# Mutating an antibody Fv against an XRE-family HTH domain

The target was a Flavobacteriaceae DNA-binding transcriptional regulator with an XRE-family HTH domain.

Target sequence: MRMQYNRIKSVLEEKEISQKKLSDLMGVSVVTINYWCNQKSQPSIRTLFEISKILEVTPDQLINNKIG

Starting Fv: VH: QVQLVQSGAEVKKPGASVKVSCKASGYTDDDYQIHWVRQAPGQGLEWIGKIEIFDDSKHFNQKFEDRATLTVDRSTSTVYMELSSLRSEDTAVYYCAKEDFSAMDYWGQGTTVTVSS VL: DIQMTQSPSSLSASVGDRVTITCRTSGNVKGLLAWYQQKPGKAPKLLIYNADSLEDAVPSRFSGSGSGTDYTLTISSLQPEDFATYYCQHRYGPNWTFGGGTKVEIK

Structure prediction before any mutation:
Amino acid sequence: MRMQYNRIKSVLEEKEISQKKLSDLMGVSVVTINYWCNQKSQPSIRTLFEISKILEVTPDQLINNKIG
Amino acid sequence: QVQLVQSGAEVKKPGASVKVSCKASGYTDDDYQIHWVRQAPGQGLEWIGKIEIFDDSKHFNQKFEDRATLTVDRSTSTVYMELSSLRSEDTAVYYCAKEDFSAMDYWGQGTTVTVSS
Amino acid sequence: DIQMTQSPSSLSASVGDRVTITCRTSGNVKGLLAWYQQKPGKAPKLLIYNADSLEDAVPSRFSGSGSGTDYTLTISSLQPEDFATYYCQHRYGPNWTFGGGTKVEIK
């Protein structure tokens, strides 16, 4: 099980936004979005701020501050 | 230091194709995107499209979708933009630009493409 | 597709002037808007990303603001090196578009 550093997947589910929709809104491949959601890679901090604007959350809501 | 070096100027006839290269150096990680932007003489900037280096996925301005082709050669860190069925209004400076998913922060020097009969 | 209207298309100003350039979008771009500076014969240079975030090494006299459909680039005290053309660009949705540009000239 991979460590859950970002909360992108959880926030997408809460907002009822698909990974494909986020892909379209950012102009980023769905594969990259899936990698972030599954913790196979992490977005840069700058990119995390962009995701927060799209999802209408604060950047801290996209970070898991309780890892485990 | 990241550098984007583009191929040299091109002169083409209407109906031909042009292929412009953009070689990245000083940074070779594969989680970035290369954009293509053009500027006709005396005109503003026009976004053509982008390629994500990680998996070759592509997004295009609808205007260019049927004439533009983007490819990458990872062994040389080079991205190519090919524009087919050239017209005189395709005369422009063509730029490549690197993005890390938030902004275009590094730009190539530009490649002048002239289409004349 | 989201349309971009940048105004003014040109302006004349003196060194030390406060300069304001606006960018209006036909739909909400959620602050996913960048500003670029371009000097003749040169590639564009990123100034501002995400509406109000200053790119590294860009002088603090540049600032960005706005939300929704209305965005502004401000130069608080124009310097000789700031005479250039400025472009906004949104990156919300599948097509990215630039504004028409604003040329800032010496008065």

The structures were modeled, so every binding effect is a prediction rather than a measurement.

## Candidate 1: H:K50N, L:Y49D, L:R91L

H:K50 in CDR-H2 hydrogen-bonded to the G27 backbone, framework L:Y49 rested against R46, and L:R91 in CDR-L3 paired with E50. (H: and L: mark the heavy and light chains, each numbered sequentially; target residues have no prefix.) In the predictions, these mutations appeared to compromise binding. No reliable structure emerged, although losing the hydrogen bond or salt bridge may have contributed.

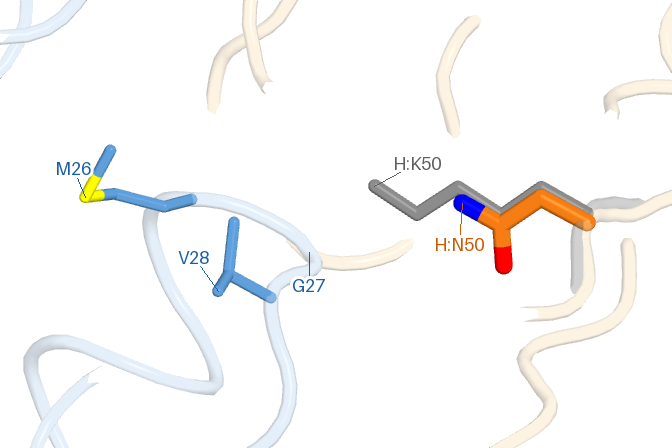
H:K50N is shown with the old side chain gray, the new one orange, and target M26, G27 and V28 blue. The close-ups each come from a single predicted structure, whose polar contacts are dashed; some don't hold up in repeat predictions, and the text doesn't count them.

## Candidate 2: L:N50V

L:N50 in CDR-L2 lay against K53. By the model's reckoning, the valine variant was about as good a binder as the working design. Its placement was too uncertain to interpret, and the starting sequence stayed.

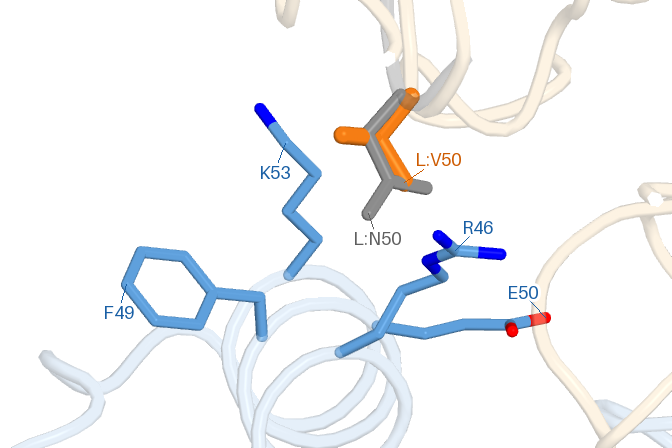
L:N50V is shown with target R46, F49, E50 and K53.

## Candidate 3: H:K50R, H:F101L, L:R91Y

H:K50 contacted G27, L:R91 paired with E50, and H:F101 in CDR-H3 nestled against V28, W36 and T47. The mutations probably impaired binding, according to the model. Without a dependable structure, the cause remained open.

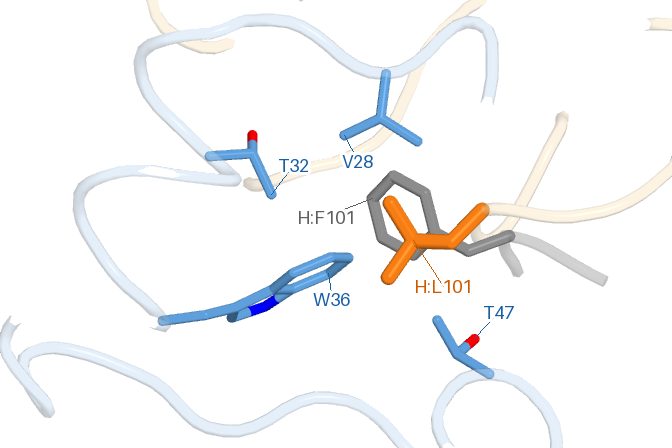
H:F101L is shown with target V28, T32, W36 and T47.

## Candidate 4: H:E99S, L:R91Y, L:Y92F

H:E99 in CDR-H3 had no lasting target contact. In CDR-L3, L:R91 paired with E50 and L:Y92 covered L25 and I54. The variant complex was predicted to bind far more tightly, and this candidate became the working design.

L:Y91 lay against E50, L:F92 retained L25 and I54, and H:S99 stayed uninvolved. H:D100 gained a hydrogen bond to S44, while H:F101 lost T47. Phenylalanine plausibly suited the nonpolar patch, but no mutation could be credited alone.

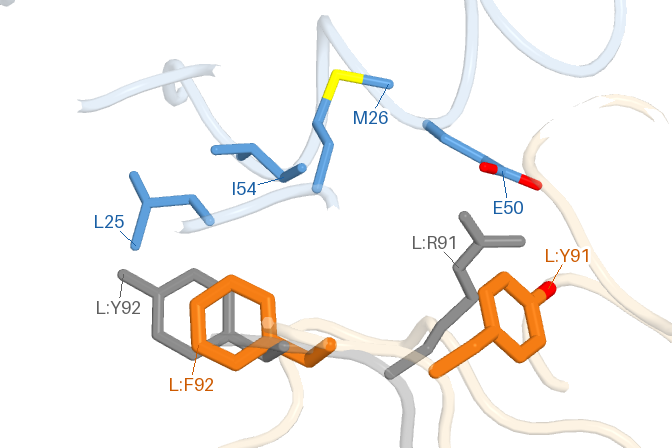
L:Y92F and L:R91Y are shown with target L25, M26, E50 and I54.

## Candidate 5: H:D100E, L:L32I, L:Y49N

H:D100 in CDR-H3 hydrogen-bonded to S44 and, through its backbone, T47. L:L32 in CDR-L1 touched E50, K53 and I54, and L:Y49 touched R46. The set amounted to a large downgrade in predicted binding. H:E100 lost the S44 bond, but the other contacts survived, leaving the size of the drop poorly explained.

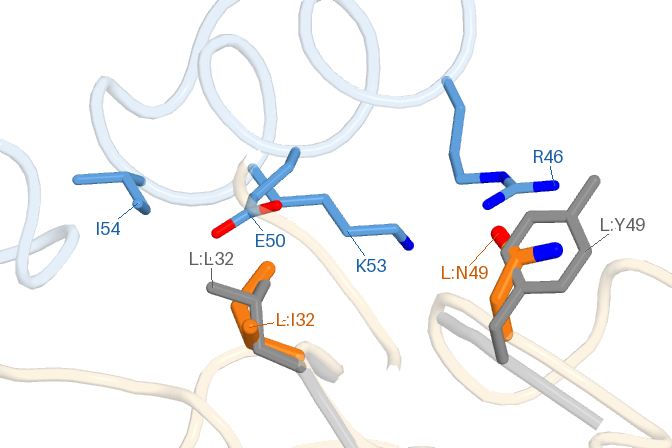
L:L32I and L:Y49N are shown with target R46, E50, K53 and I54.

## Candidate 6: H:F54M

H:F54 in CDR-H2 leaned on the helical residues V31 and Y35. Methionine appeared to boost computed binding and was carried forward. It kept those partners and added T32, while H:D55 reached V31. A flexible, unbranched chain may have followed the helix surface better than a rigid ring.

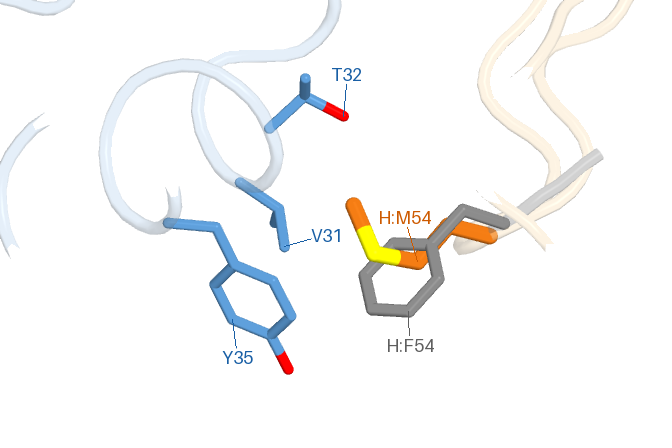
H:F54M is shown with target V31, T32 and Y35.

## Candidate 7: H:K50F, L:L32V, L:Y49W

H:K50 bonded to the G27 backbone, L:L32 spanned E50, K53 and I54, and L:Y49 met R46. The model judged this variant a much weaker binder than the working design. L:W49 still met R46, but H:F50 could not donate lysine's hydrogen bond, and the shorter L:V32 reached only I54. Either loss could have mattered.

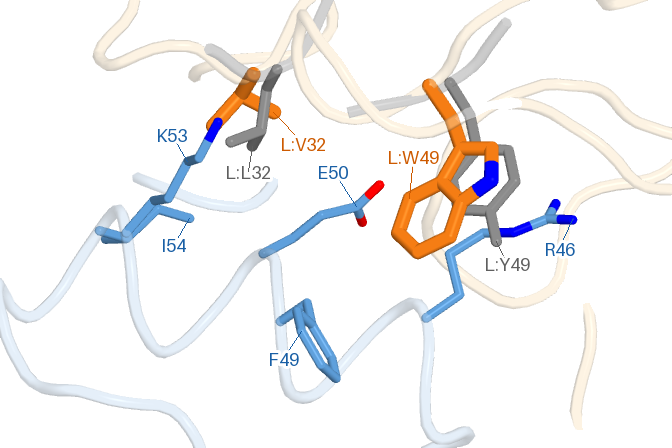
L:L32V and L:Y49W are shown with target R46, E50, K53 and I54.

## Candidate 8: L:G93I

L:G93 in CDR-L3 shared a backbone-to-backbone hydrogen bond with L25. Isoleucine probably impaired binding, as modeled. Packing against L25 replaced the bond, and L:N50 lost contacts too. Glycine may have allowed a backbone shape that a branched residue resisted.

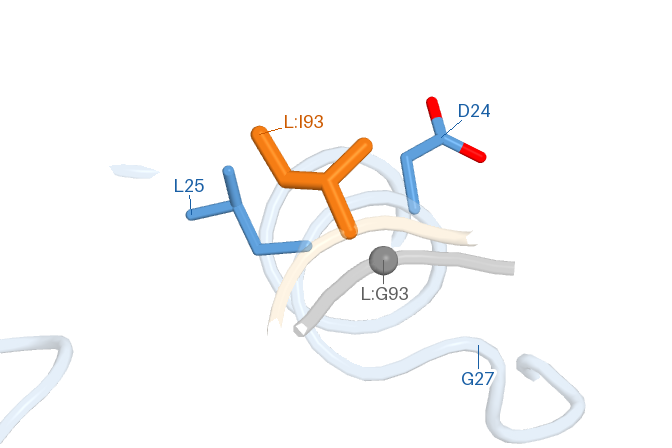
L:G93I is shown with target D24, L25 and G27.

## Candidate 9: H:Q33R, H:D100Y, H:F101Y

H:Q33 in CDR-H1 hydrogen-bonded to the G27 backbone, H:D100 bonded to S44 and T47, and H:F101 touched V28, T32 and W36. This complex was predicted to hold together far less tightly than the working design's. No trustworthy arrangement was found, so crowding by the larger side chains was only a guess.

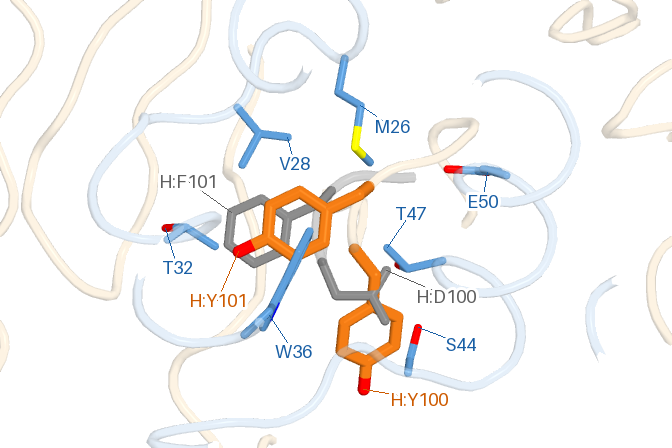
H:F101Y and H:D100Y are shown with target V28, T32, W36, S44 and T47.

## Candidate 10: L:G31E, L:E55G, L:Y91S

L:G31 in CDR-L1 grazed K53, L:E55 in CDR-L2 formed a salt bridge with R46, and L:Y91 both touched and hydrogen-bonded to E50. The combination was a major downgrade to modeled binding. L:E31 rested on K53, but L:G55 lost the bridge and L:S91 scarcely reached M26 and E50. These losses apparently outweighed a new bridge between H:D100 and R46.

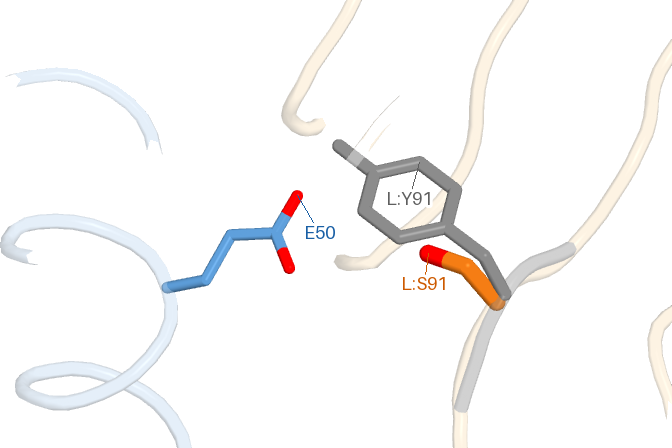
L:Y91S is shown with target E50.

## Candidate 11: H:M54L, L:Y91F, L:P94E

H:M54 covered V31, T32 and Y35, L:Y91 bonded to E50, and L:P94 in CDR-L3 skimmed D24 and G27. In the calculation, the mutations appeared to weaken binding. H:L54 kept only Y35, L:F91 lacked the hydroxyl that bonded to E50, and L:E94 brought negative charge near D24. Each was a plausible cost.

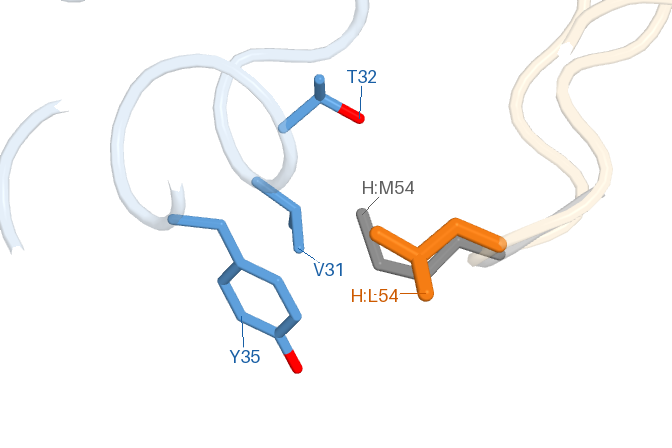
H:M54L is shown with target V31, T32 and Y35.

## Candidate 12: H:D56G, H:H59W, L:N95S

In CDR-H2, H:H59 touched G27, while H:D56 had no persistent partner, like L:N95 in CDR-L3. By the model's estimate, the variant was a stronger binder, and it became the working design. H:W59 stretched across G27, V28 and S29, while the other new residues made no stable target contact. The broad indole offered the simplest explanation, though it was not tested alone.

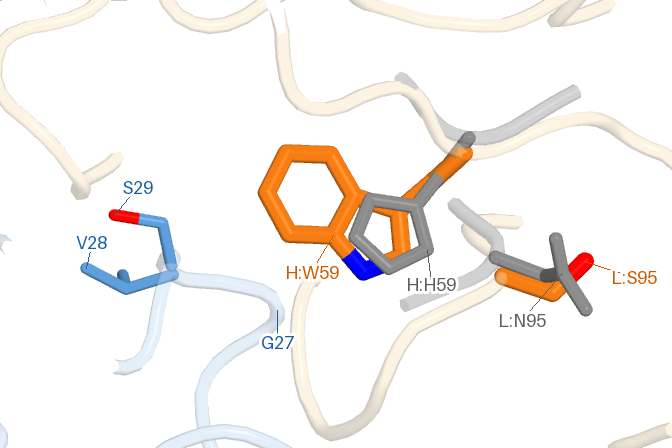
H:H59W and L:N95S are shown with target G27, V28 and S29.

## Candidate 13: H:E52N, H:W59Y, L:F92I

H:E52 in CDR-H2 hydrogen-bonded to S29 and T32, H:W59 covered the G27–S29 loop, and L:F92 lay on L25 and I54. Going by the prediction, these mutations probably impaired binding severely. H:N52 lost the hydrogen bonds, and L:I92 only brushed L25. New bonds from H:Y59 to the loop backbone apparently could not compensate for the shorter reach at those positions.

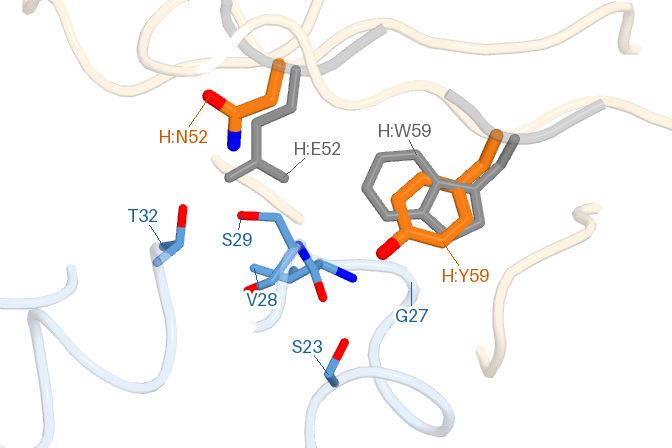
H:W59Y and H:E52N are shown with target G27, V28, S29 and T32.

## Candidate 14: H:W59Q, H:D105G, L:Y49V

H:W59 covered the target loop, while H:D105 in CDR-H3 paired with R46 and L:Y49 flanked that arginine. The resulting complex was computed to bind less tightly than the working design's. L:V49 still touched R46, but H:Q59 hardly met G27 and H:G105 lost the salt bridge. Reduced packing and charge pairing may both have contributed.

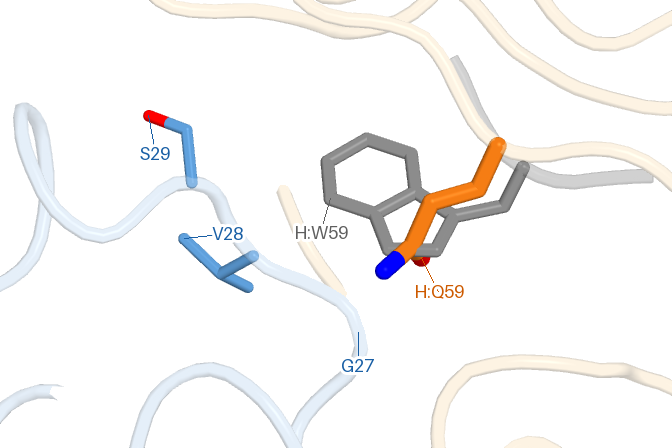
H:W59Q is shown with target G27, V28 and S29.

## Candidate 15: L:Y49E

The L:Y49 ring lay alongside R46. Glutamate counted as a downgrade to predicted binding. It kept that contact and added a salt bridge, but H:S102 lost its hydrogen bond to E50, and L:N50 lost contacts with E50 and K53. Since H:D105 and L:E55 already paired with R46, another acid perhaps added little while unsettling its neighbors.

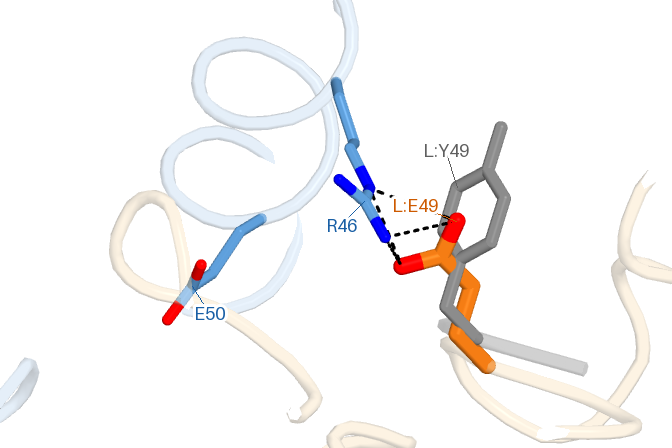
L:Y49E is shown with target R46 and E50.

## Candidate 16: H:W59Y, H:F101I, L:Y49L

H:W59 spanned G27 to S29, H:F101 sat against V28, T32 and W36, and L:Y49 met R46. In the model, the mutations appeared to compromise binding greatly. H:Y59 exchanged packing for a bond to the S29 backbone, H:I101 traded T32 for T47, and L:L49 retained R46. Less aromatic surface may have loosened the fit.

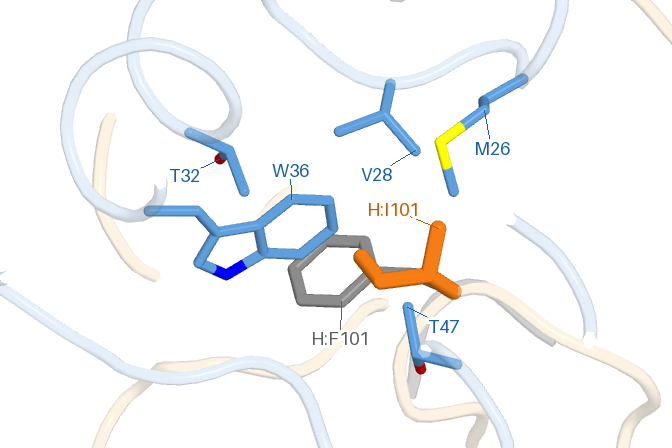
H:F101I is shown with target V28, T32, W36 and T47.

## Candidate 17: L:L32Y

L:L32 now rested against E50 and I54. The model rated the tyrosine variant a far weaker binder than the working design. L:Y32 added K53 and a hydrogen bond to the E50 backbone, but L:F92 lost L25. The larger ring may have displaced its neighbor, costing more than it gained.

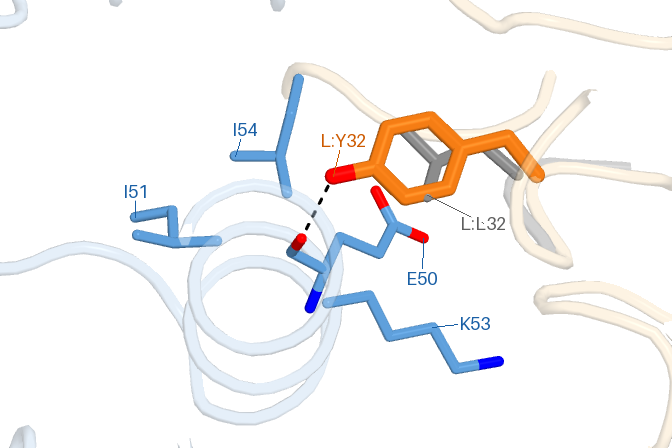
L:L32Y is shown with target E50, I51, K53 and I54.

## The final design and the target's preferences

Candidate 12 was the best overall, with a confidently modeled interface and far better predicted binding than the start. It carried H:F54M, H:D56G, H:H59W, H:E99S, L:R91Y, L:Y92F and L:N95S.

Final Fv: VH: QVQLVQSGAEVKKPGASVKVSCKASGYTDDDYQIHWVRQAPGQGLEWIGKIEIMDGSKWFNQKFEDRATLTVDRSTSTVYMELSSLRSEDTAVYYCAKSDFSAMDYWGQGTTVTVSS VL: DIQMTQSPSSLSASVGDRVTITCRTSGNVKGLLAWYQQKPGKAPKLLIYNADSLEDAVPSRFSGSGSGTDYTLTISSLQPEDFATYYCQHYFGPSWTFGGGTKVEIK

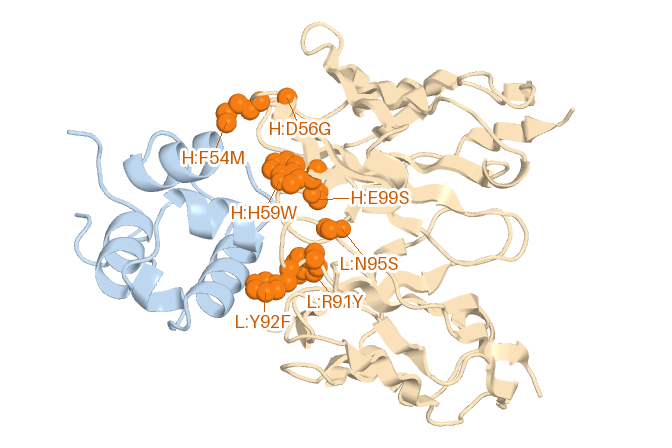
The final complex is shown with the target pale blue, the binder pale orange, and side chains differing from the start as orange spheres.

Around the G27–S29 loop, the predictions favored hydrogen-bonding side chains at H:Q33, H:K50, H:E52 and H:D55, with a broad ring at H:W59. The adjoining helix suited flexible H:M54 and aromatic H:F101.

Along R46 to I54, the favored design placed the acids H:D105 and L:E55 and the L:Y49 ring beside R46, and offered E50 the hydroxyls of H:S102 and L:Y91. Polar L:N50 met K53, and nearby L:K30 paired with E56. Nonpolar L:L32 and L:F92 covered I54, while L:F92 and the L:G93 backbone held L25.

Single mutations argued against isoleucine at L:G93, tyrosine at L:L32 and an extra acid at L:Y49. Combined mutations suggested, less directly, avoiding shortened polar anchors and negative charge near D24. Overall, the predictions favored added contact that left the neighboring interactions largely intact.